# Substitutions in a minibinder against a terminase small subunit

The target is the terminase small subunit from Streptomycetaceae, or possibly one domain of it.

Target sequence: MIADEVRAELDNLAVTSISPGMAAVAVKLAETLDALESGDSPTSQAVVADKLATIMARLRVLAPVKSEGDSVDDIARQRDKRRAEAQSRATGSD

Starting binder sequence: SKEIEKNADKAKKAIDKYAKKNPDIPILANMMDAVDAAESLSELGDLDLGKVGDGVADELQDIEDEVDSGDEDAQEMISRLRKFIKALRS

A model of the two together, with the target as the first chain:
């Protein structure tokens, strides 16, 4: 499944915390491509595959440098804080 | 869909306006790309974009943490992004 490969690469690149929007689009594009591979729409397959490749290329540019810089740590800390606050707002608990 | 496209256009214009005033906030470029990508995805057909909406909402929270909440252009950008997210989730 292309979607499984994309999820694994997003985890390896550590980019979901940096751009959760683009990461979600990449997964949906991969899921769409998996569905189209079982179908019969070569033009739609080409459009989706091209867009997925473009998104993944952008995400690879965003990937943290192996130096483990402070800005990466700050983004991860902000993500954790924001996630906890969003869950509290959505459910009224947590 | 037509609602997603309309709100994407407005959101992208608002992001561009604020990003020009604040060129050293790279997360705004990430959001611009995410909005453009989500719009392109919506054009492929009648897809369930709820999880895409959730991801864009998470990224909007990061933006809210970095922008000047008193800036009118930032407020407009946030408002437009919230409408776009609602369209993705609907």
């Amino acid at each position: 499944m292309i979607a499984d490969e994309v999820r694994a690469e997003l985890d390896n690149l550590a980019v979901t915390s940096i751009s959760p929007g683009m990461a979600a689009v990449a997964v949906k594009l991969a899921e769409t491509l998996d569905a189209l591979e079982s179908g019969d729409s070569p033009t739609s397959q080409a459009v989706v595959a091209d867009k997925l490749a473009t998104i993944m290329a952008r995400l690879r540019v965003l990937a943290p440098v192996k130096s483990e810089g402070d800005s990466v740590d700050d983004i991860a800390r902000q993500r954790d804080k924001r996630r906890a606050e969003a869950q509290s707002r959505a459910t009224g608990s947590d | 869909s037509k609602e997603i496209e309309k709100n994407a256009d407005k959101a992208k214009k608002a992001i561009d306006k604020y990003a020009k005033k604040n060129p050293d906030i790279p997360i705004l470029a990430n959001m611009m790309d995410a909005v453009d990508a989500a719009e392109s995805l919506s054009e492929l057909g009648d897809l369930d974009l709820g999880k895409v909406g959730d991801g864009v909402a998470d990224e909007l929270q990061d933006i809210e943490d970095e922008v000047d909440s008193g800036d009118e252009d930032a407020q407009e950008m946030i408002s437009r992004l919230r409408k776009f997210i609602k369209a993705l989730r609907s």

All structures and changes in binding described here are computed predictions, unconfirmed by measurement.

## Leu41 to Phe, Ala57 to Ile, Glu59 to Phe

The starting binder, our first parent, receives phenylalanine in place of both Leu41 and Glu59, and isoleucine in place of Ala57. Leu41, in helix 2, rests against target Lys28 and Leu29. In helix 3, Ala57 has no lasting contact, while Glu59 lies on target Ser19 and Pro20 and hydrogen-bonds to Ser19 and the Gly21 backbone.

The result is a large predicted loss, with no reliable pose. Lost hydrogen bonds or crowding by the rings could be responsible.

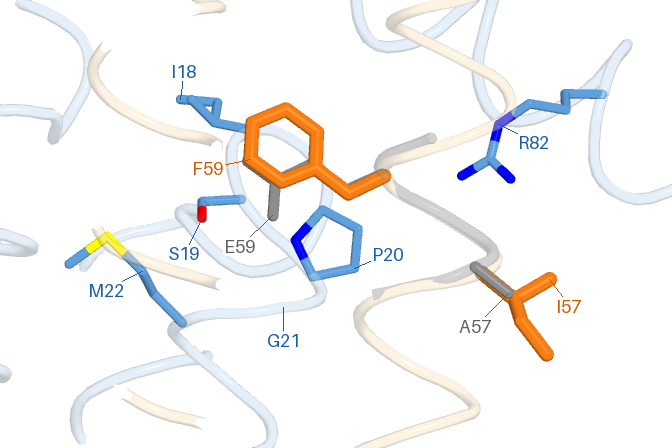
Phe59 and Ile57 laid onto the parent's pose near target Ile18 to Met22, with old side chains gray, new ones orange and target residues blue. In every panel, a dashed line is a polar contact in that particular model; some don't hold up in repeat predictions, and the text doesn't count them.

## Asn30 to Arg, Val56 to Ile

This mutant has arginine in place of Asn30, a helix 2 residue touching target Leu62, and isoleucine in place of Val56, which grazes target Gly21 from helix 3.

The pair is predicted to be helpful and becomes the parent. Arg30 reaches target Met22 as well as Leu62, and Ile56 brushes target Val25. Binder Asp36 gains a salt bridge to target Lys51 and Leu41 reaches target Thr32, although Ala34 and Ala37 lose some packing. Longer side chains may cover the nonpolar surface better, but neither substitution can be credited separately.

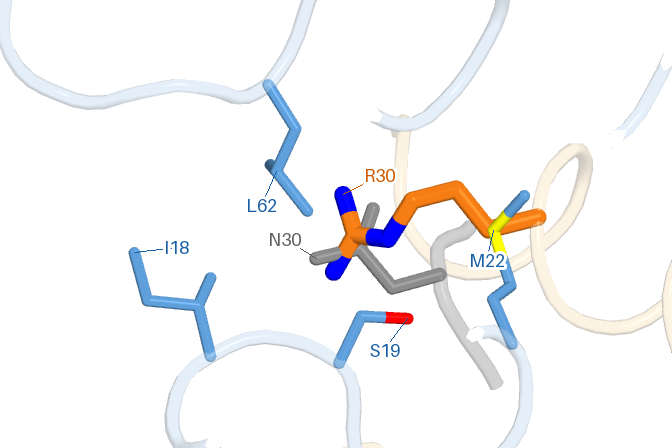
Arginine in place of Asn30, with target Ile18, Ser19, Met22 and Leu62.

## Glu59 to Ser

Here serine stands in place of Glu59, which lies along target Ser19 to Gly21 and hydrogen-bonds to Ser19 and the backbone of Gly21 and Met22.

This is expected to hurt badly. Ser59 only skims that stretch, and binder Asp36 loses its salt bridge. Glutamate appears to cap the exposed backbone at the start of a target helix, which the shorter serine fails to do in this parent.

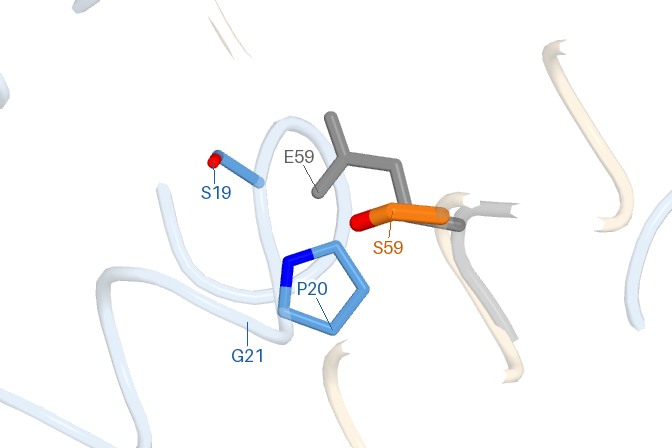
Serine in place of Glu59 by target Ser19, Pro20 and Gly21, with the old binder laid onto the new pose.

## Arg30 to Asp, Asp62 to Asn

Aspartate goes in place of Arg30, which lies on target Met22 and Leu62, and asparagine in place of Asp62, a helix 3 residue just touching target Ile18.

The mutant is a predicted loss. Asp30 keeps Met22 and forms a salt bridge with target Arg58 but gives up Leu62, while Asn62 additionally grazes target Pro20. The new bridge may add little because binder Asp33 already pairs with that arginine.

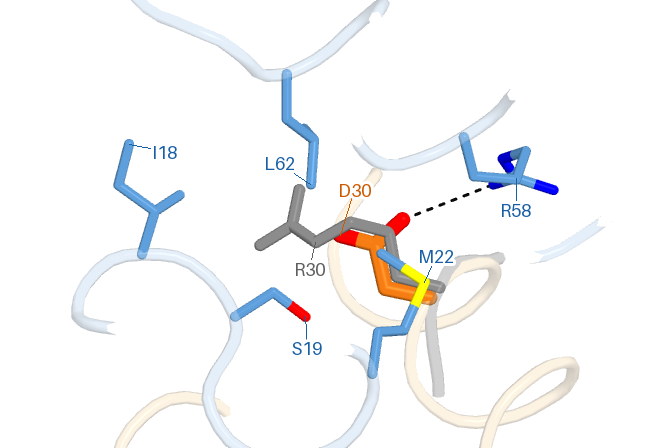
Aspartate in place of Arg30, with target Met22, Arg58 and Leu62.

## Arg30 to Asp

Now aspartate in place of Arg30 comes alone, again removing the side chain that spans target Met22 and Leu62.

It is predicted to be harmful. Asp30 only brushes target Ser19 and Leu62, and no salt bridge appears. Lost packing is a plausible cause, and this substitution could account for the previous mutant's loss too.

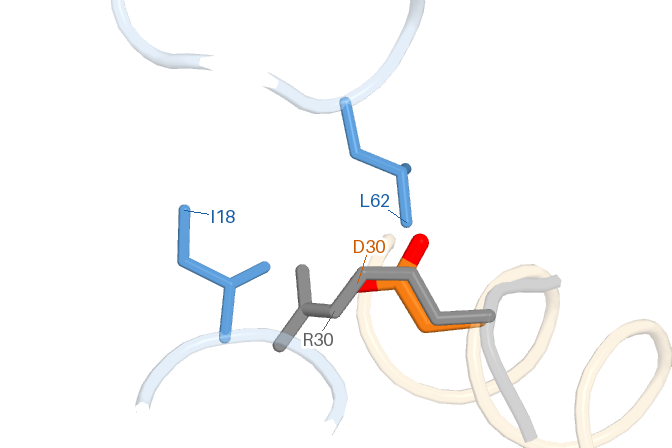
Aspartate in place of Arg30 by target Ile18 and Leu62, with the old binder laid onto the new pose.

## Ile56 to Val, Asp58 to Phe

Helix 3 takes valine in place of Ile56, which lightly touches target Gly21 and Val25, and phenylalanine in place of Asp58, which sits against target Pro20.

Together they are expected to hurt. Val56 no longer reaches Val25, binder Glu59 loses its packing against Gly21, and Phe58 finds nothing beyond Pro20. Either substitution could be responsible.

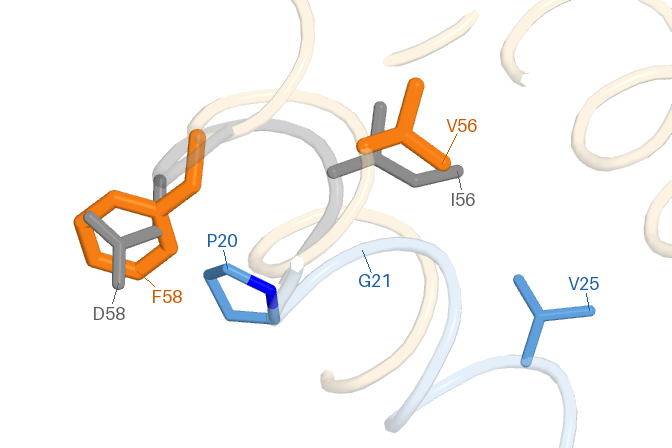
Phe58 and Val56 in place of aspartate and isoleucine, with target Pro20, Gly21 and Val25.

## Val52 to Tyr, Glu59 to Gln

This mutant carries tyrosine in place of Val52, nestled against target Val25 and Lys28 from helix 3, and glutamine in place of Glu59, the hydrogen-bonding partner of target Ser19, Gly21 and Met22.

A large loss is predicted, and no trustworthy pose emerges. Tyrosine may overfill the valine's space, or neutral glutamine may cap the target helix less well.

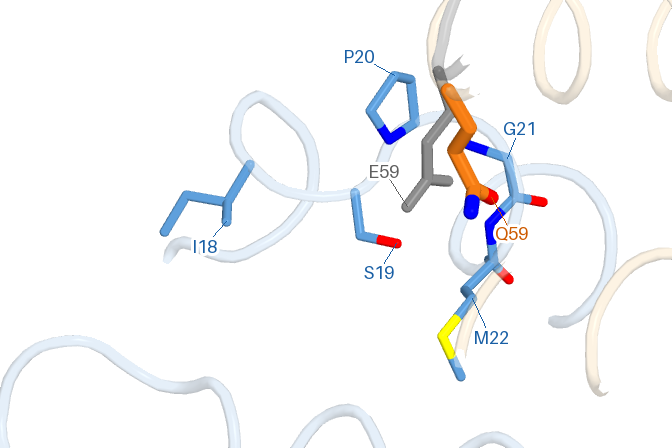
Glutamine in place of Glu59, laid onto the parent's pose by target Ile18 to Met22.

## Ala34 to Tyr, Leu41 to Tyr, Glu59 to Arg

Tyrosine goes in place of both Ala34 and Leu41, and arginine in place of Glu59. From helix 2, Ala34 skims target Gly21, Met22, Val25 and Ile55, and Leu41 covers target Lys28, Leu29 and Thr32. Glu59 caps the target helix.

The combination is predicted to be very harmful. Without a dependable pose, I can only suspect that the rings crowd the interface or that arginine is repelled by the helix's partially positive end.

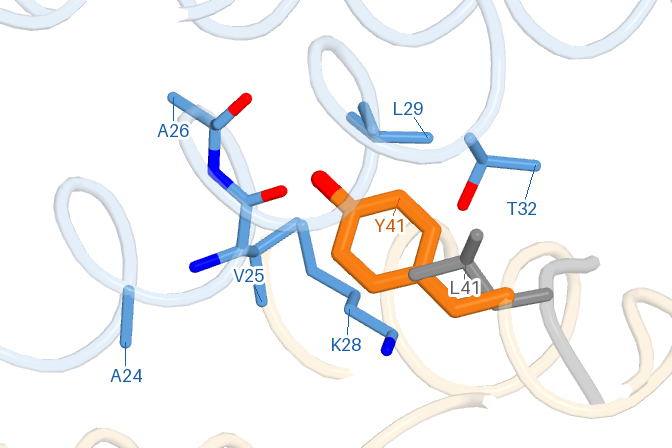
Tyrosine in place of Leu41, laid onto the parent's pose near target Val25, Lys28, Leu29 and Thr32.

## Arg30 to Asn, Leu44 to Pro, Glu66 to Ile

Here we have asparagine in place of Arg30, proline in place of Leu44 and isoleucine in place of Glu66. Arg30 spans target Met22 and Leu62, Leu44 brushes target Thr32, Ser44 and Val48 from helix 2, and Glu66 in helix 3 has no regular partner.

These are expected to hurt severely. Asn30 keeps only Leu62, Pro44 rests on Val48, and Ile66 stays unengaged. Binder Leu41, Leu49 and Glu59 all lose some packing. Proline may distort helix 2, though the shorter residue 30 could also contribute.

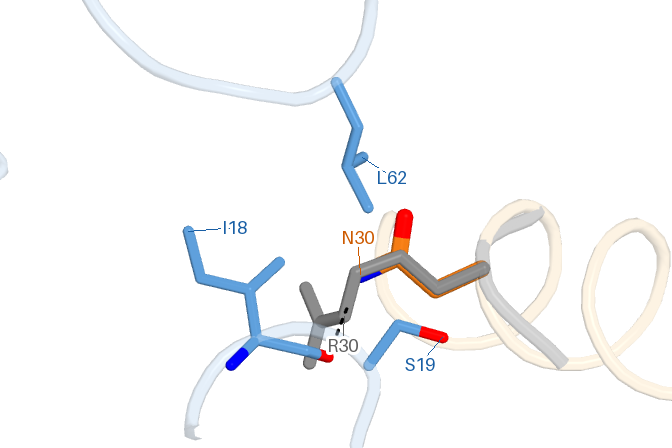
Asparagine in place of Arg30 by target Ile18, Ser19 and Leu62, with the old binder laid onto the new pose.

## Arg30 to Lys, Ala37 to Val

Helix 2 receives lysine in place of Arg30, the partner of target Met22 and Leu62, and valine in place of Ala37, which touches target Ile55.

The predicted loss is large, and the binder cannot be placed reliably. Lysine keeps the charge, so I suspect that branched valine fits a close helical contact poorly, but this mutant cannot settle it.

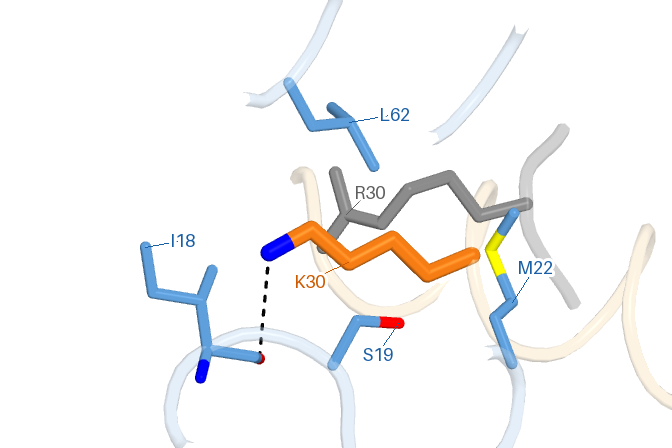
Lysine in place of Arg30, with target Ile18, Ser19, Met22 and Leu62.

## Asp33 to Leu

The substitution is leucine in place of Asp33, which forms a salt bridge from helix 2 to target Arg58.

It brings a predicted gain, and this mutant becomes the parent. Leu33 lies against the same arginine, while binder Ala37 loses its contact with target Ile55. Arginine has a hydrocarbon stem, and covering it may be worth more here than an ion pair competing with water.

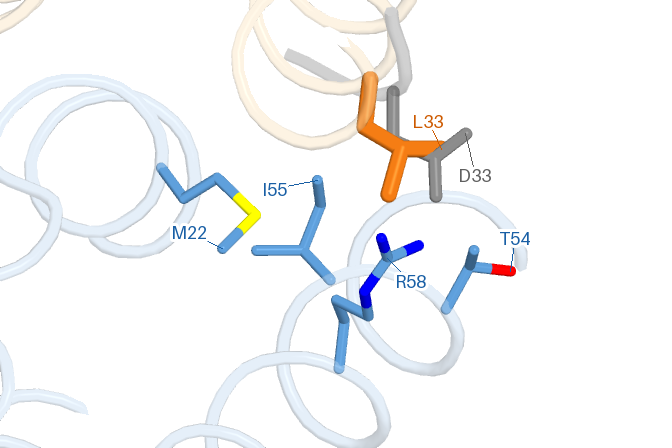
Leucine in place of Asp33, with target Met22, Thr54, Ile55 and Arg58.

## Arg30 to Ile

Next comes isoleucine in place of Arg30, which still leans on target Met22 and Leu62.

This is predicted to be strongly harmful. Ile30 touches the same residues, so the contacts do not explain the result.

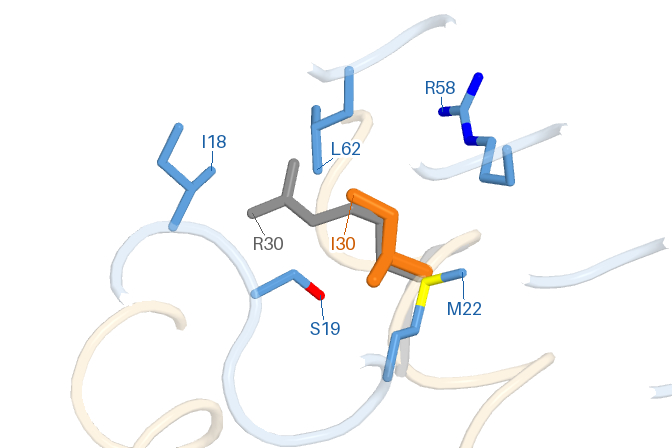
Isoleucine in place of Arg30, with target Met22, Arg58 and Leu62.

## Arg30 to Asp, Glu59 to Ser, Arg80 to Gln

This mutant combines aspartate in place of Arg30, serine in place of Glu59 and glutamine in place of Arg80. Arg30 contacts target Met22 and Leu62. Glu59 lies along target Ser19 to Gly21, hydrogen-bonding to Ser19 and the Gly21 backbone. Arg80, in helix 4, has no consistent target contact.

The set is expected to help and becomes the parent. Asp30 touches Met22 and forms a salt bridge with target Arg58, Ser59 keeps the hydrogen bond to Gly21, and Gln80 remains unengaged. Binder Ala37 regains target Val25.

Asp30 and Ser59 are each predicted losses alone in the earlier parent, so context matters. With leucine now at binder position 33, Arg58 may be free to pair with Asp30, but no substitution can take sole credit.

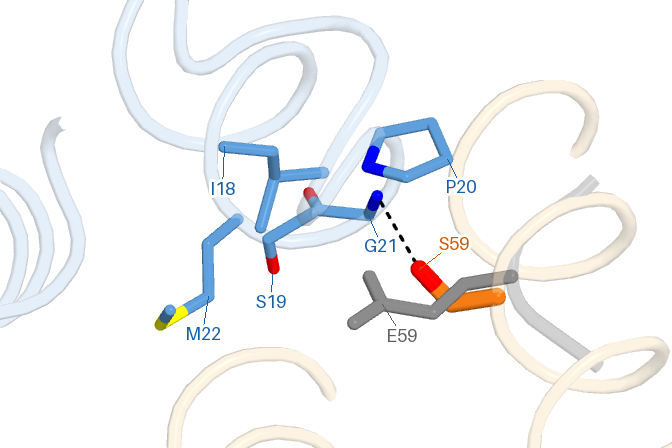
Serine in place of Glu59, with target Ile18 to Met22.

## Asp30 to Ile, Leu41 to Glu

Isoleucine goes in place of Asp30, the partner of target Met22 and Arg58, and glutamate in place of Leu41, which covers target Lys28, Leu29 and Thr32.

A large predicted loss follows, without a credible pose. Isoleucine cannot form the salt bridge and glutamate puts charge on a largely nonpolar patch, so either could be the cause.

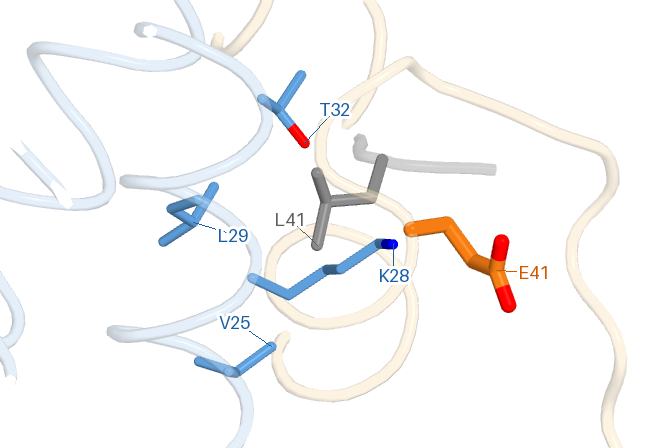
Glutamate in place of Leu41, laid onto the parent's pose by target Val25, Lys28, Leu29 and Thr32.

## Asp62 to Asn

The mutant has asparagine in place of Asp62, which grazes target Ile18.

The substitution is predicted to be harmless but no improvement, so the parent stays. Asn62 skims target Ser17, Ile18 and Pro20, and binder Ser59 picks up Pro20. Charge seems to matter little at this peripheral position.

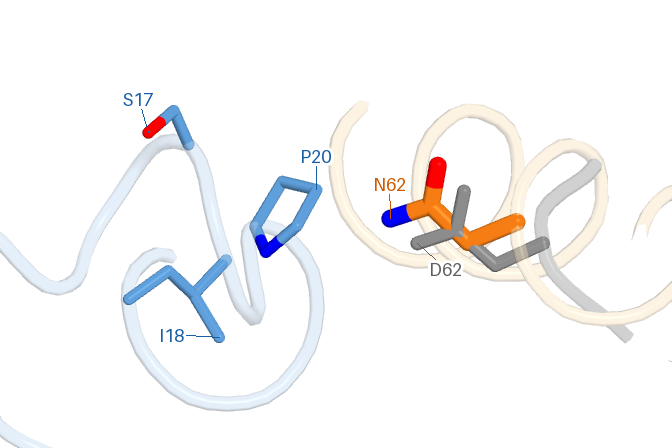
Asparagine in place of Asp62, with target Ser17, Ile18 and Pro20.

## Gly55 to Phe

Helix 3 takes phenylalanine in place of Gly55, whose backbone hydrogen-bonds to that of target Gly21.

This is expected to hurt greatly. The pose shifts, and Phe55 lies against target Gly21 and Met22 without the hydrogen bond. New contacts form elsewhere, but binder Leu33, Ala37 and Leu49 lose target Met22, Val25 and Lys28, respectively. The ring probably wedges apart backbones that glycine lets meet.

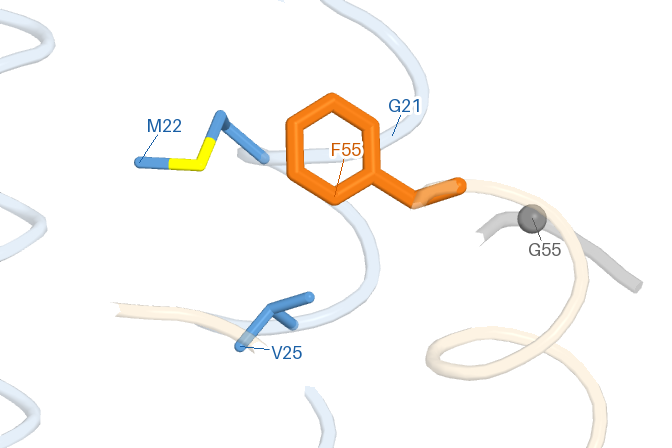
Phenylalanine in place of Gly55 by target Gly21, Met22 and Val25, with the old binder laid onto the new pose.

## Ser40 to Thr

Helix 2 receives threonine in place of Ser40, which lightly touches target Val47 and Lys51.

The predicted effect is neutral, and the parent is kept. Thr40 sits more firmly against Lys51, but the extra methyl group apparently adds little.

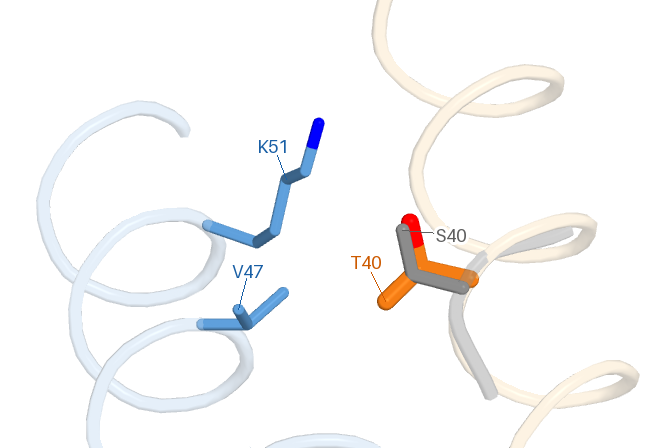
Threonine in place of Ser40, with target Val47 and Lys51.

## Asp30 to Gln, Leu41 to Gln

Glutamine goes in place of both Asp30, which contacts target Met22 and Arg58, and Leu41, which lies on target Lys28, Leu29 and Thr32.

The pair is predicted to be very harmful and yields no reliable pose. Losing the salt bridge, the leucine's hydrophobic surface, or both could explain it.

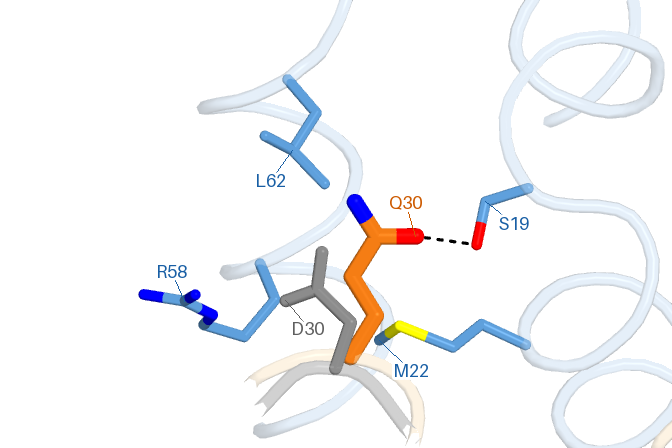
Glutamine in place of Asp30, with target Ser19, Met22, Arg58 and Leu62.

## The final design and what the target wants

The best design carries Asp30, Leu33, Ile56, Ser59 and Gln80. It is a large predicted gain over the start, with a confidently modelled interface.

Final binder sequence: SKEIEKNADKAKKAIDKYAKKNPDIPILADMMLAVDAAESLSELGDLDLGKVGDGIADSLQDIEDEVDSGDEDAQEMISQLRKFIKALRS

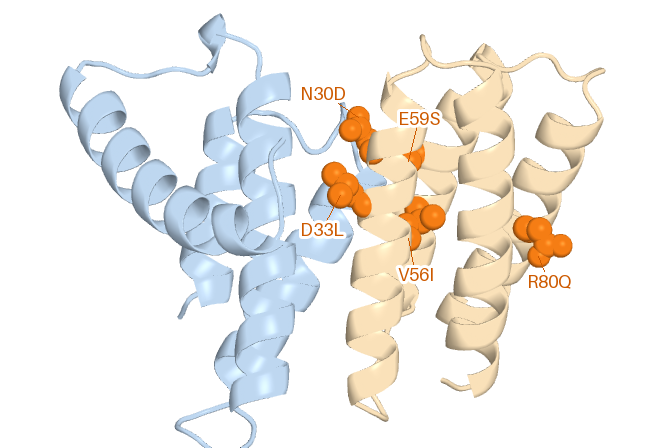
The final complex, with the target pale blue, the binder pale orange and side chains that differ from the start as orange spheres.

The predictions favor nonpolar packing along the target helix from Met22 to Thr32. Binder Leu33 and Ala34 meet target Met22, Ala37 and Val52 meet Val25, and Leu41, Leu49 and Val52 surround Lys28. Leu33 also covers target Arg58 and is the only gain traced to a single substitution. Acids supply salt bridges, from binder Asp30 to target Arg58 and from Asp36 to target Lys51, while the backbone of binder Asp48 hydrogen-bonds to target Lys28.

At the start of that helix, the predictions favor glycine at binder position 55 and a hydrogen bond from position 59 to the target Gly21 backbone. Glutamate provides it in earlier parents, whereas serine is favored only alongside Asp30, Leu33 and Gln80. Binder Asp58 rests on target Pro20, and positions 40 and 62 tolerate conservative changes.

The clearest things to avoid are bulk at binder position 55 and isoleucine at 30. Larger residues at 34, 37 and 52, aromatic or polar ones at 41, and proline at 44 also look unfavorable, though each appears only with other substitutions.